Scientist: The target is 8-oxo-dGTP diphosphatase from an unclassified Bacteroidota organism: MGEPETFPVVSKRKPVPHRTVAVGLVRDAEGRYLIQRRPEDAMLGGLWEFPGGKVEPGESPGEACRRELAEELGIEVAVGDEIARVDHAYSHFTVTLHAFRCEHASGAPRHEADEPIRWVPASAFDDYAFPRANRKILDALAEAERQPGLF

The starting design is a 71-residue minibinder: GDEEFLEEVIDWVYYTFRGVFSRRELRRWASLIRRAMRNPRLREELRRIYEGAESDEELYRKLRRFLDAIQ

This is the structural model for those sequences.
């Protein structure tokens, strides 16, 4: 005979996997920001994002930001304030994005021919498609740029 | 809906395998996932795989097999 139908089902999934990522809002001397396209087929288009990478155990998000920009793009930056922390929940996993204001110090960004990069003013961001989580970073940057007292 | 699902699967691949897959492999997986989403039978199977997996390892294994079969 089966179990009573009122017996609770305690078949819970394990906690969903979590990712911590740090990205750099890397600004050049002209006030433009560095964006890169995800590695997708160029004919199909791809989403754009701020450069960065996964935060490893034992390092801060700011350290990861500097490291990833050096490793992936070959640039050195001055990592400043974290201007956004974005928690984004998907049905199957979660991600936290830490976004840092960065000033470009040296190096020309390296990239593969099929993974374009661009320096764009914030006013042009609407011309580019970003992942939903990155759109939250765009909102935070726009709000930060509207703060009273900035010259 | 299907657009939100596609975005999540692509983001799962990207955030999970960043620094593990080459950029070329990330591109190949994204292309195959988008192709699968354009076919109703493949889309339903992709949903079943993604939504039914109980771990990243299970999802990776099943998704890899699925994508290799439609390549």
């Amino acid at each position: 005979m089966g179990e009573p139908e009122t017996f609770p089902v305690v078949s819970k999934r394990k906690p969903v996997p979590h990712r911590t990522v740090a990205v750099g809002l890397v600004r050049d001397a002209e006030g433009r920001y560095l964006i890169q396209r995800r590695p997708e087929d160029a004919m199909l288009g791809g989403l754009w994002e701020f450069p960065g990478g996964k935060v490893e155990p034992g390092e801060s998000p700011g350290e990861a930001c500097r490291r990833e920009l050096a490793e992936e793009l070959g640039i050195e930056v001055a990592v400043g304030d974290e201007i956004a922390r974005v928690d984004h929940a998907y049905s199957h996993f979660t991600v936290t994005l830490h976004a840092f204001r960065c000033e470009h110090a040296s190096g020309a960004p390296r990239h593969e021919a099929d993974e374009p990069i661009r320096w764009v003013p914030a006013s042009a961001f609407d011309d580019y498609a970003f992942p939903r989580a990155n759109r939250k970073i765009l909102d935070a940057l726009a709000e930060a740029e509207r703060q009273p007292g900035l010259f | 809906g299907d657009e939100e699902f596609l975005e999540e699967v692509i983001d799962w691949v990207y955030y999970t395998f960043r620094g593990v897959f080459s950029r070329r492999e990330l591109r190949r997986w994204a292309s195959l996932i988008r192709r699968a989403m354009r076919n109703p039978r493949l889309r339903e199977e992709l949903r079943r795989i993604y939504e039914g997996a109980e771990s990243d390892e299970e999802l990776y294994r099943k998704l890899r097999r699925f994508l290799d079969a439609i390549q």

How does it sit on the target?

Colleague: It has no reliably predicted position. Every structure here, and every gain, loss or tie, is computed rather than measured.

Scientist: Then binder residues Y14, R18 and L59 have no defined partners. With Y14W, R18M and L59Y, would binding suffer?

Colleague: Yes, predicted binding drops. This variant has no settled position either, so contacts cannot say why.

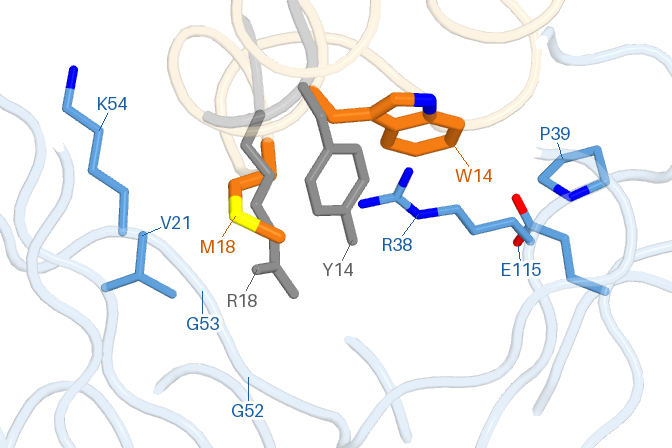
R18M and Y14W near target R38, P39 and K54, with old side chains gray, new ones orange and target residues blue. Throughout, dashed lines are the polar contacts of just the one model drawn; a bond that most other predictions lack is treated as absent in the text.

Scientist: How do E8D, R23H and D56E, again without prior contacts, change affinity?

Colleague: They probably raise it greatly, and this becomes the parent for further mutations. A clear pose appears. D8 in helix 1 rests against target Y90 and S91, hydrogen-bonding to the serine's side chain and backbone. H23 in helix 2 meets target P39 and E112 and hydrogen-bonds to E115. E56 in helix 4 touches target P17 and forms a salt bridge with R19. Both acid swaps preserve charge, so reach may matter, but no mutation can be credited alone.

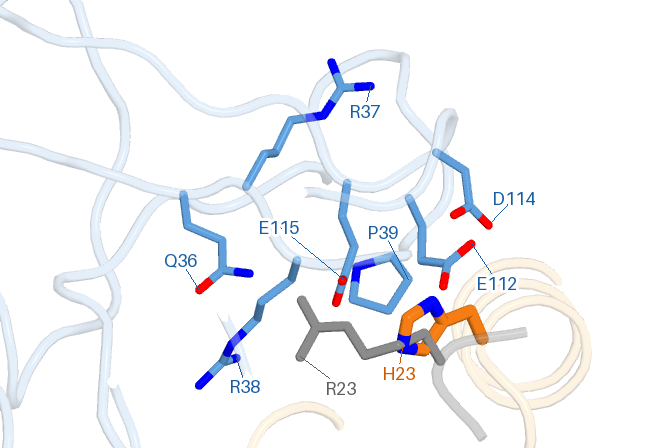
R23H beside target P39, E112 and E115.

Scientist: Binder R28, in helix 2, has no lasting target contact. Where does R28S land relative to the parent?

Colleague: Below it in predicted binding. S28 has no partner either, but binder Y14 shifts from target E49 to E40, and binder R34 loses its hydrogen bond to target G45. The effect seems indirect, perhaps because serine supports helices poorly.

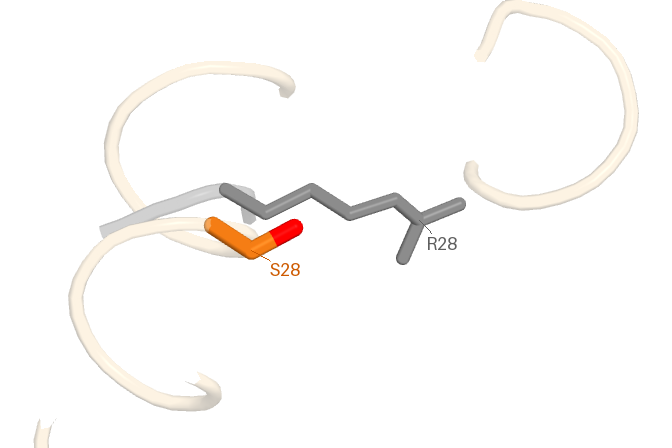
R28S, with no target residue close enough to show.

Scientist: Y50 in helix 3 lies against target S91 and H92, with a backbone hydrogen bond to H92. What is your verdict on Y50F?

Colleague: Very unfavourable; predicted binding falls sharply and the pose becomes uncertain. Only a hydroxyl is removed, which suggests it matters, though the contacts don't show how.

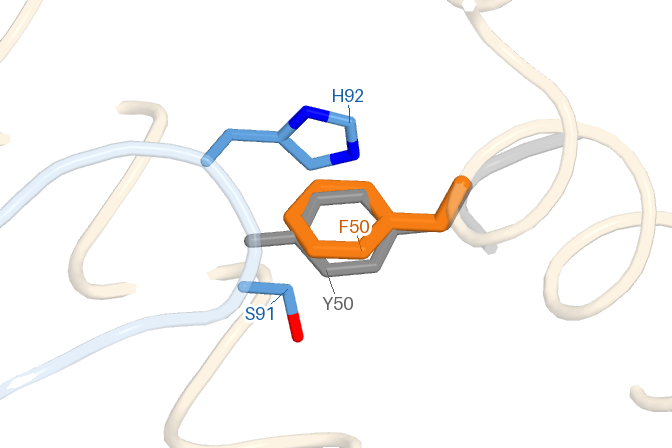
Y50F overlaid on the parent's pose beside target S91 and H92.

Scientist: Binder D11 salt-bridges target R38 and hydrogen-bonds to Y90, binder R34 engages target E40 and G45, and loop residue S55 has no regular partner. Do D11S, R34A and S55D give better affinity?

Colleague: Yes, better predicted affinity, and all three carry forward. S11 hydrogen-bonds to target R38 and stays against Y90, A34 touches target A42, and D55 grazes target K14. A small polar group may fit better beside R38 and Y90, though its contribution isn't isolated.

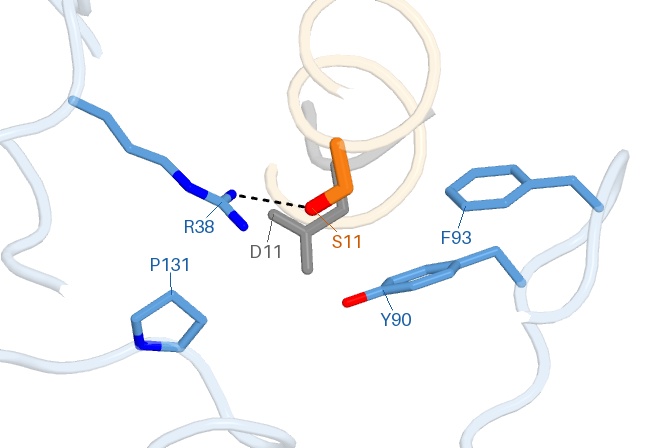
D11S beside target R38 and Y90.

Scientist: Binder R18 hydrogen-bonds to the backbone of target G52, E56 pairs with target R19, and L59 touches target H92. Do R18K, E56D and L59F gain affinity?

Colleague: No, predicted affinity is much reduced, with no dependable pose. The shorter charged side chains may miss their partners, or phenylalanine may crowd H92.

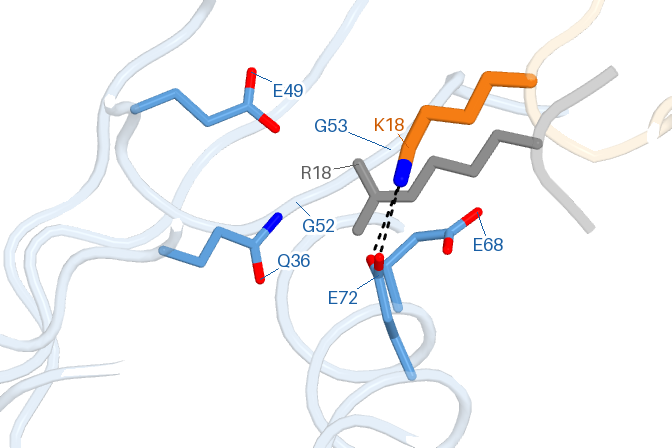
R18K near target E49 and G52.

Scientist: Binder W12 rests on target F93, while T16 and E54 brush target R19 and K14, respectively. With W12R, T16D and E54W, would binding suffer?

Colleague: Yes, severely in the prediction, and the placement becomes unclear. Trading an aromatic contact for a charge is one plausible cause.

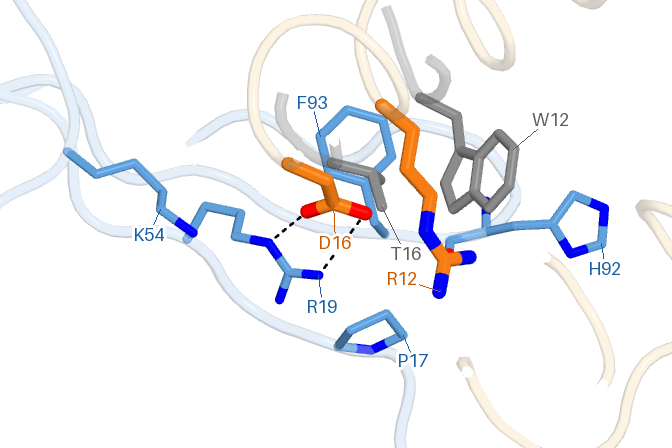
W12R and T16D near target R19 and F93.

Scientist: Binder E3 touches target L44, E4 salt-bridges target R132, and E54 skims target K14. How do E3D, E4L and E54Q change affinity?

Colleague: They probably leave it about unchanged, so the parent stays. D3 loses contact, L4 still lies against R132, and Q54 grazes target R13. The lost salt bridge looks dispensable, although a new one between binder R18 and target E49 may compensate.

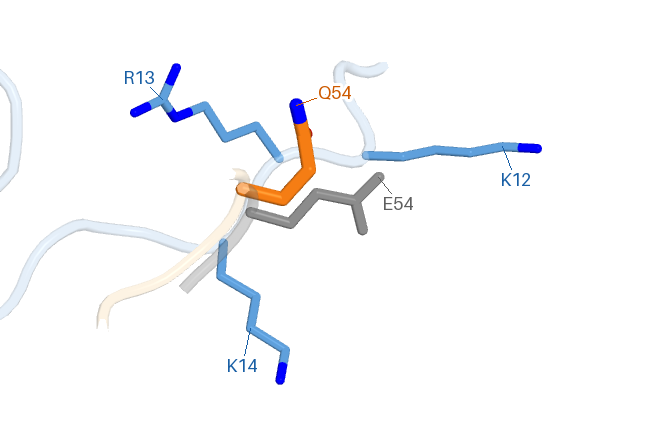
E54Q near target R13 and K14.

Scientist: Back to binder Y50, against target S91 and H92. Where does Y50V land?

Colleague: Far below the parent in predicted binding. V50 keeps the backbone hydrogen bond but loses the packing. Together with Y50F, this suggests the position needs the whole tyrosine, ring and hydroxyl alike.

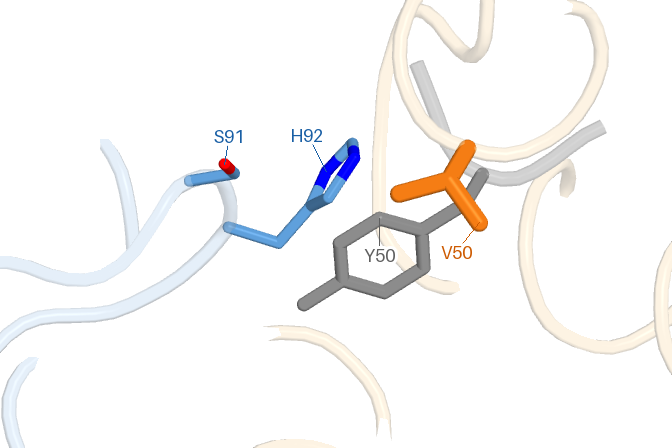
Y50V beside target S91 and H92.

Scientist: Binder D8 hydrogen-bonds to target S91, L26 and R27 touch target P39, and R27 pairs with target E115. Your verdict on D8N, L26K and R27Q?

Colleague: Strongly unfavourable for predicted binding, with no clear pose. Neutralizing D8 or R27 could weaken their polar contacts, but the three effects cannot be separated.

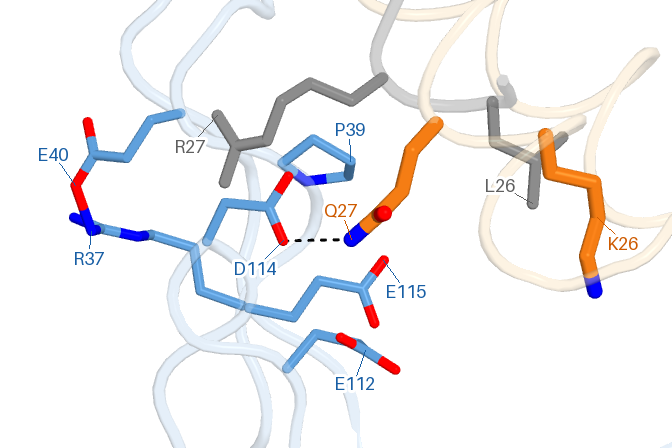
R27Q and L26K near target P39 and E115.

Scientist: Binder E7 touches target P131 and holds R132 by salt bridge and hydrogen bond. Y14 meets target R38, P39 and E49, and M37 brushes target M43. Do E7I, Y14K and M37F give better affinity?

Colleague: No, far poorer predicted affinity, and the pose is unresolved. Isoleucine cannot form that salt bridge, and lysine may be repelled by R38.

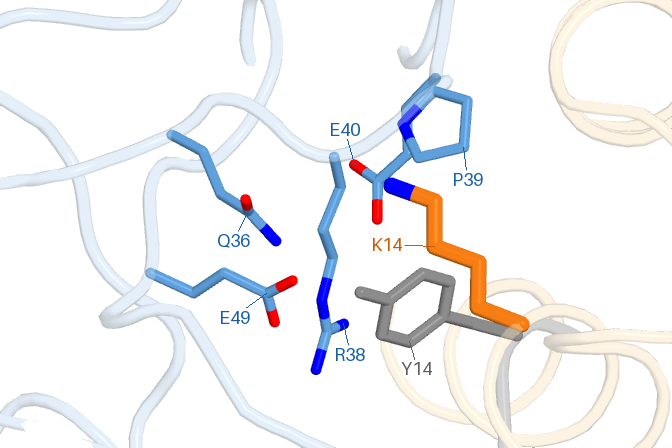
Y14K overlaid on the parent's pose near target R38, P39 and E49.

Scientist: Binder E7 and R27 pair with target R132 and E115, and L59 leans on target H92. Do E7P, R27G and L59V gain affinity?

Colleague: No, modelled affinity drops steeply, leaving no trustworthy pose. Two charged partners disappear, and proline and glycine may destabilize their helices.

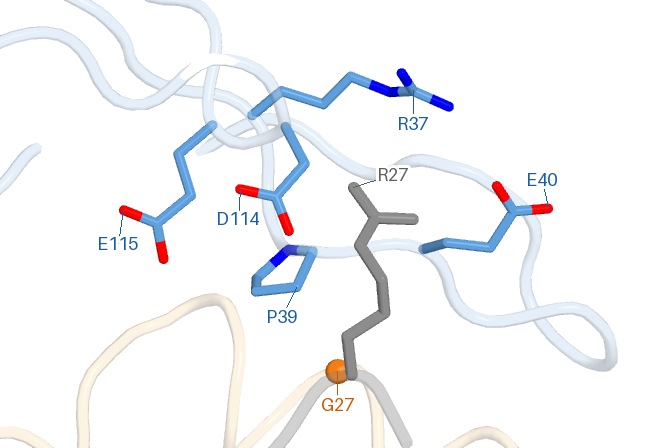
R27G near target P39, D114 and E115.

Scientist: With binder E7 at target R132, A34 at target A42 and E54 near target K14, would binding suffer from E7D, A34L and E54K?

Colleague: Yes, it is expected to. D7 pairs with target R38 instead, L34 touches target D41, and K54 makes a backbone hydrogen bond to target K14. Binder Y14 also loses target E49. Aspartate may be too short to hold R132, though the other mutations could contribute.

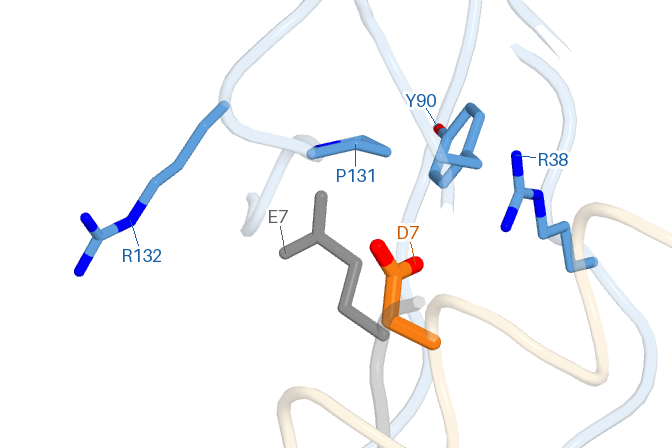
E7D near target R38, P131 and R132.

Scientist: Y14 in helix 1 lies against target R38 and P39 and hydrogen-bonds to E49. How does Y14L change affinity?

Colleague: It probably raises it, making this the parent. L14 keeps the R38 and P39 contacts, while binder R18 leaves target G52 and salt-bridges E49. Binder E7 and Y15 gain contacts with target L47 and R19, respectively. Leucine seems to supply enough packing while freeing E49 for a charged partner.

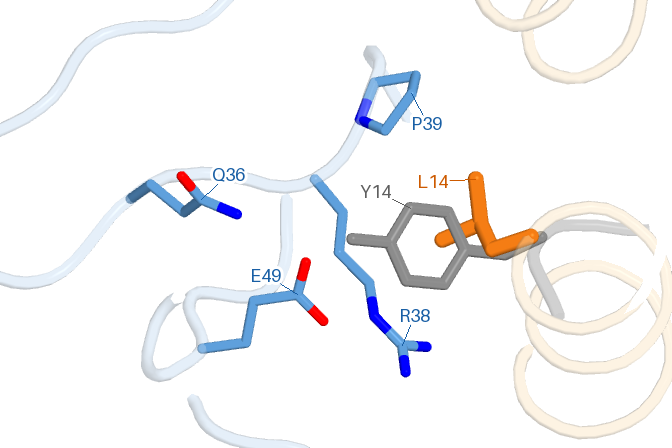
Y14L beside target R38, P39 and E49.

Scientist: Its neighbour Y15 nestles among target V21, Y90, F93 and L97, with backbone hydrogen bonds to R19 and K54. Where does Y15N land?

Colleague: Below the parent, by prediction. Of those partners, N15 keeps only F93 and K54. Asparagine is probably too small and polar for this hydrophobic patch, despite contacts gained elsewhere.

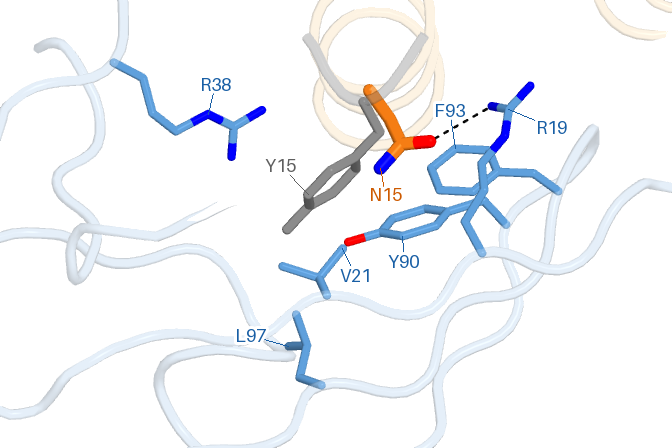
Y15N among target V21, Y90, F93 and L97.

Scientist: In this parent, binder R27 salt-bridges target D114. What verdict would you give R27E?

Colleague: Unfavourable; predicted binding goes down. The bridge is lost and E27 sits near target E115, so repulsion likely replaces attraction.

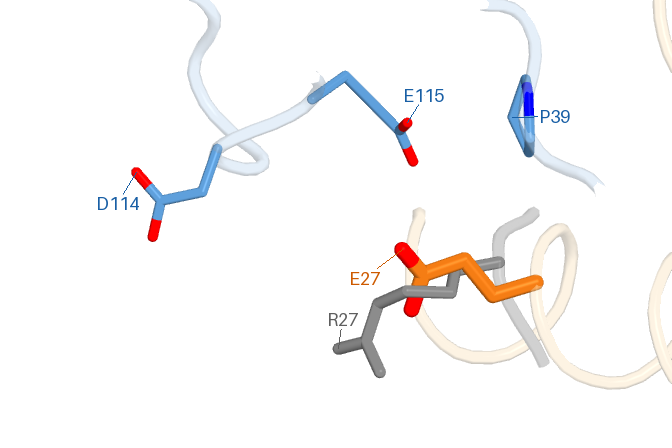
R27E near target D114 and E115.

Scientist: Binder E3 grazes target L44, E4 touches target R132, and Y50 meets target S91 and H92. Do E3D, E4P and Y50V give better affinity?

Colleague: No, much poorer computed affinity, without a settled pose. Y50V was already very costly alone, and proline may also disturb helix 1.

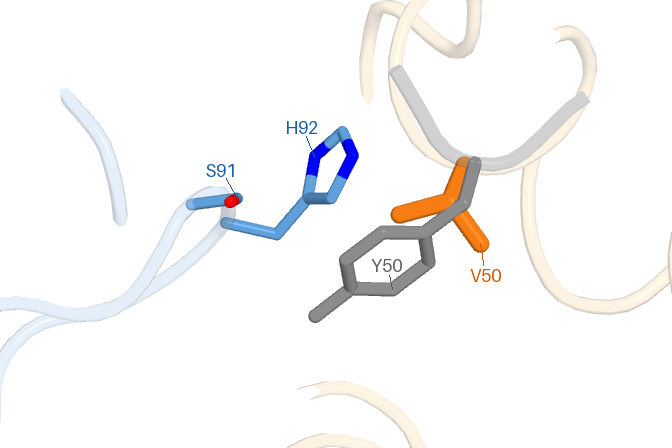
Y50V overlaid on the parent's pose beside target S91 and H92.

Scientist: Which design comes out best overall?

Colleague: The one carrying E8D, D11S, Y14L, R23H, R34A, S55D and D56E. It has a confidently modelled interface and far better predicted binding than the start: GDEEFLEDVISWVLYTFRGVFSHRELRRWASLIARAMRNPRLREELRRIYEGAEDEEELYRKLRRFLDAIQ

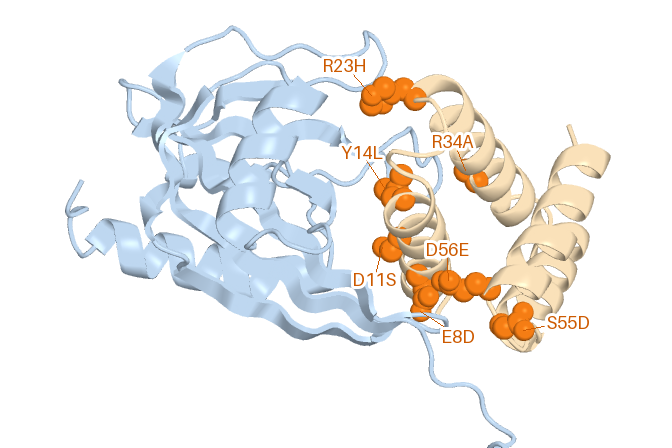
The final complex, with the target pale blue, the binder pale orange and side chains changed from the start as orange spheres.

Scientist: What does this target want from a binder?

Colleague: The predictions favor an interface centred on helix 1. They prefer leucine at 14 against target R38 and P39, and a large aromatic at 15 in the hydrophobic patch. Elsewhere, they favor a positive charge at 27 near target D114 and E115, and tyrosine at 50 against target S91 and H92. Single mutations support each of these.

With less certainty, since they changed in groups, they favor E7 at target R132, D8 at S91, S11 at R38, W12 at F93, R18 at E49, H23 at E112, D55 at K14, E56 at R19 and L59 at H92. They argue against trimming binder Y15 or Y50, placing an acid at 27, or putting poor helix formers into the helices, even away from the target.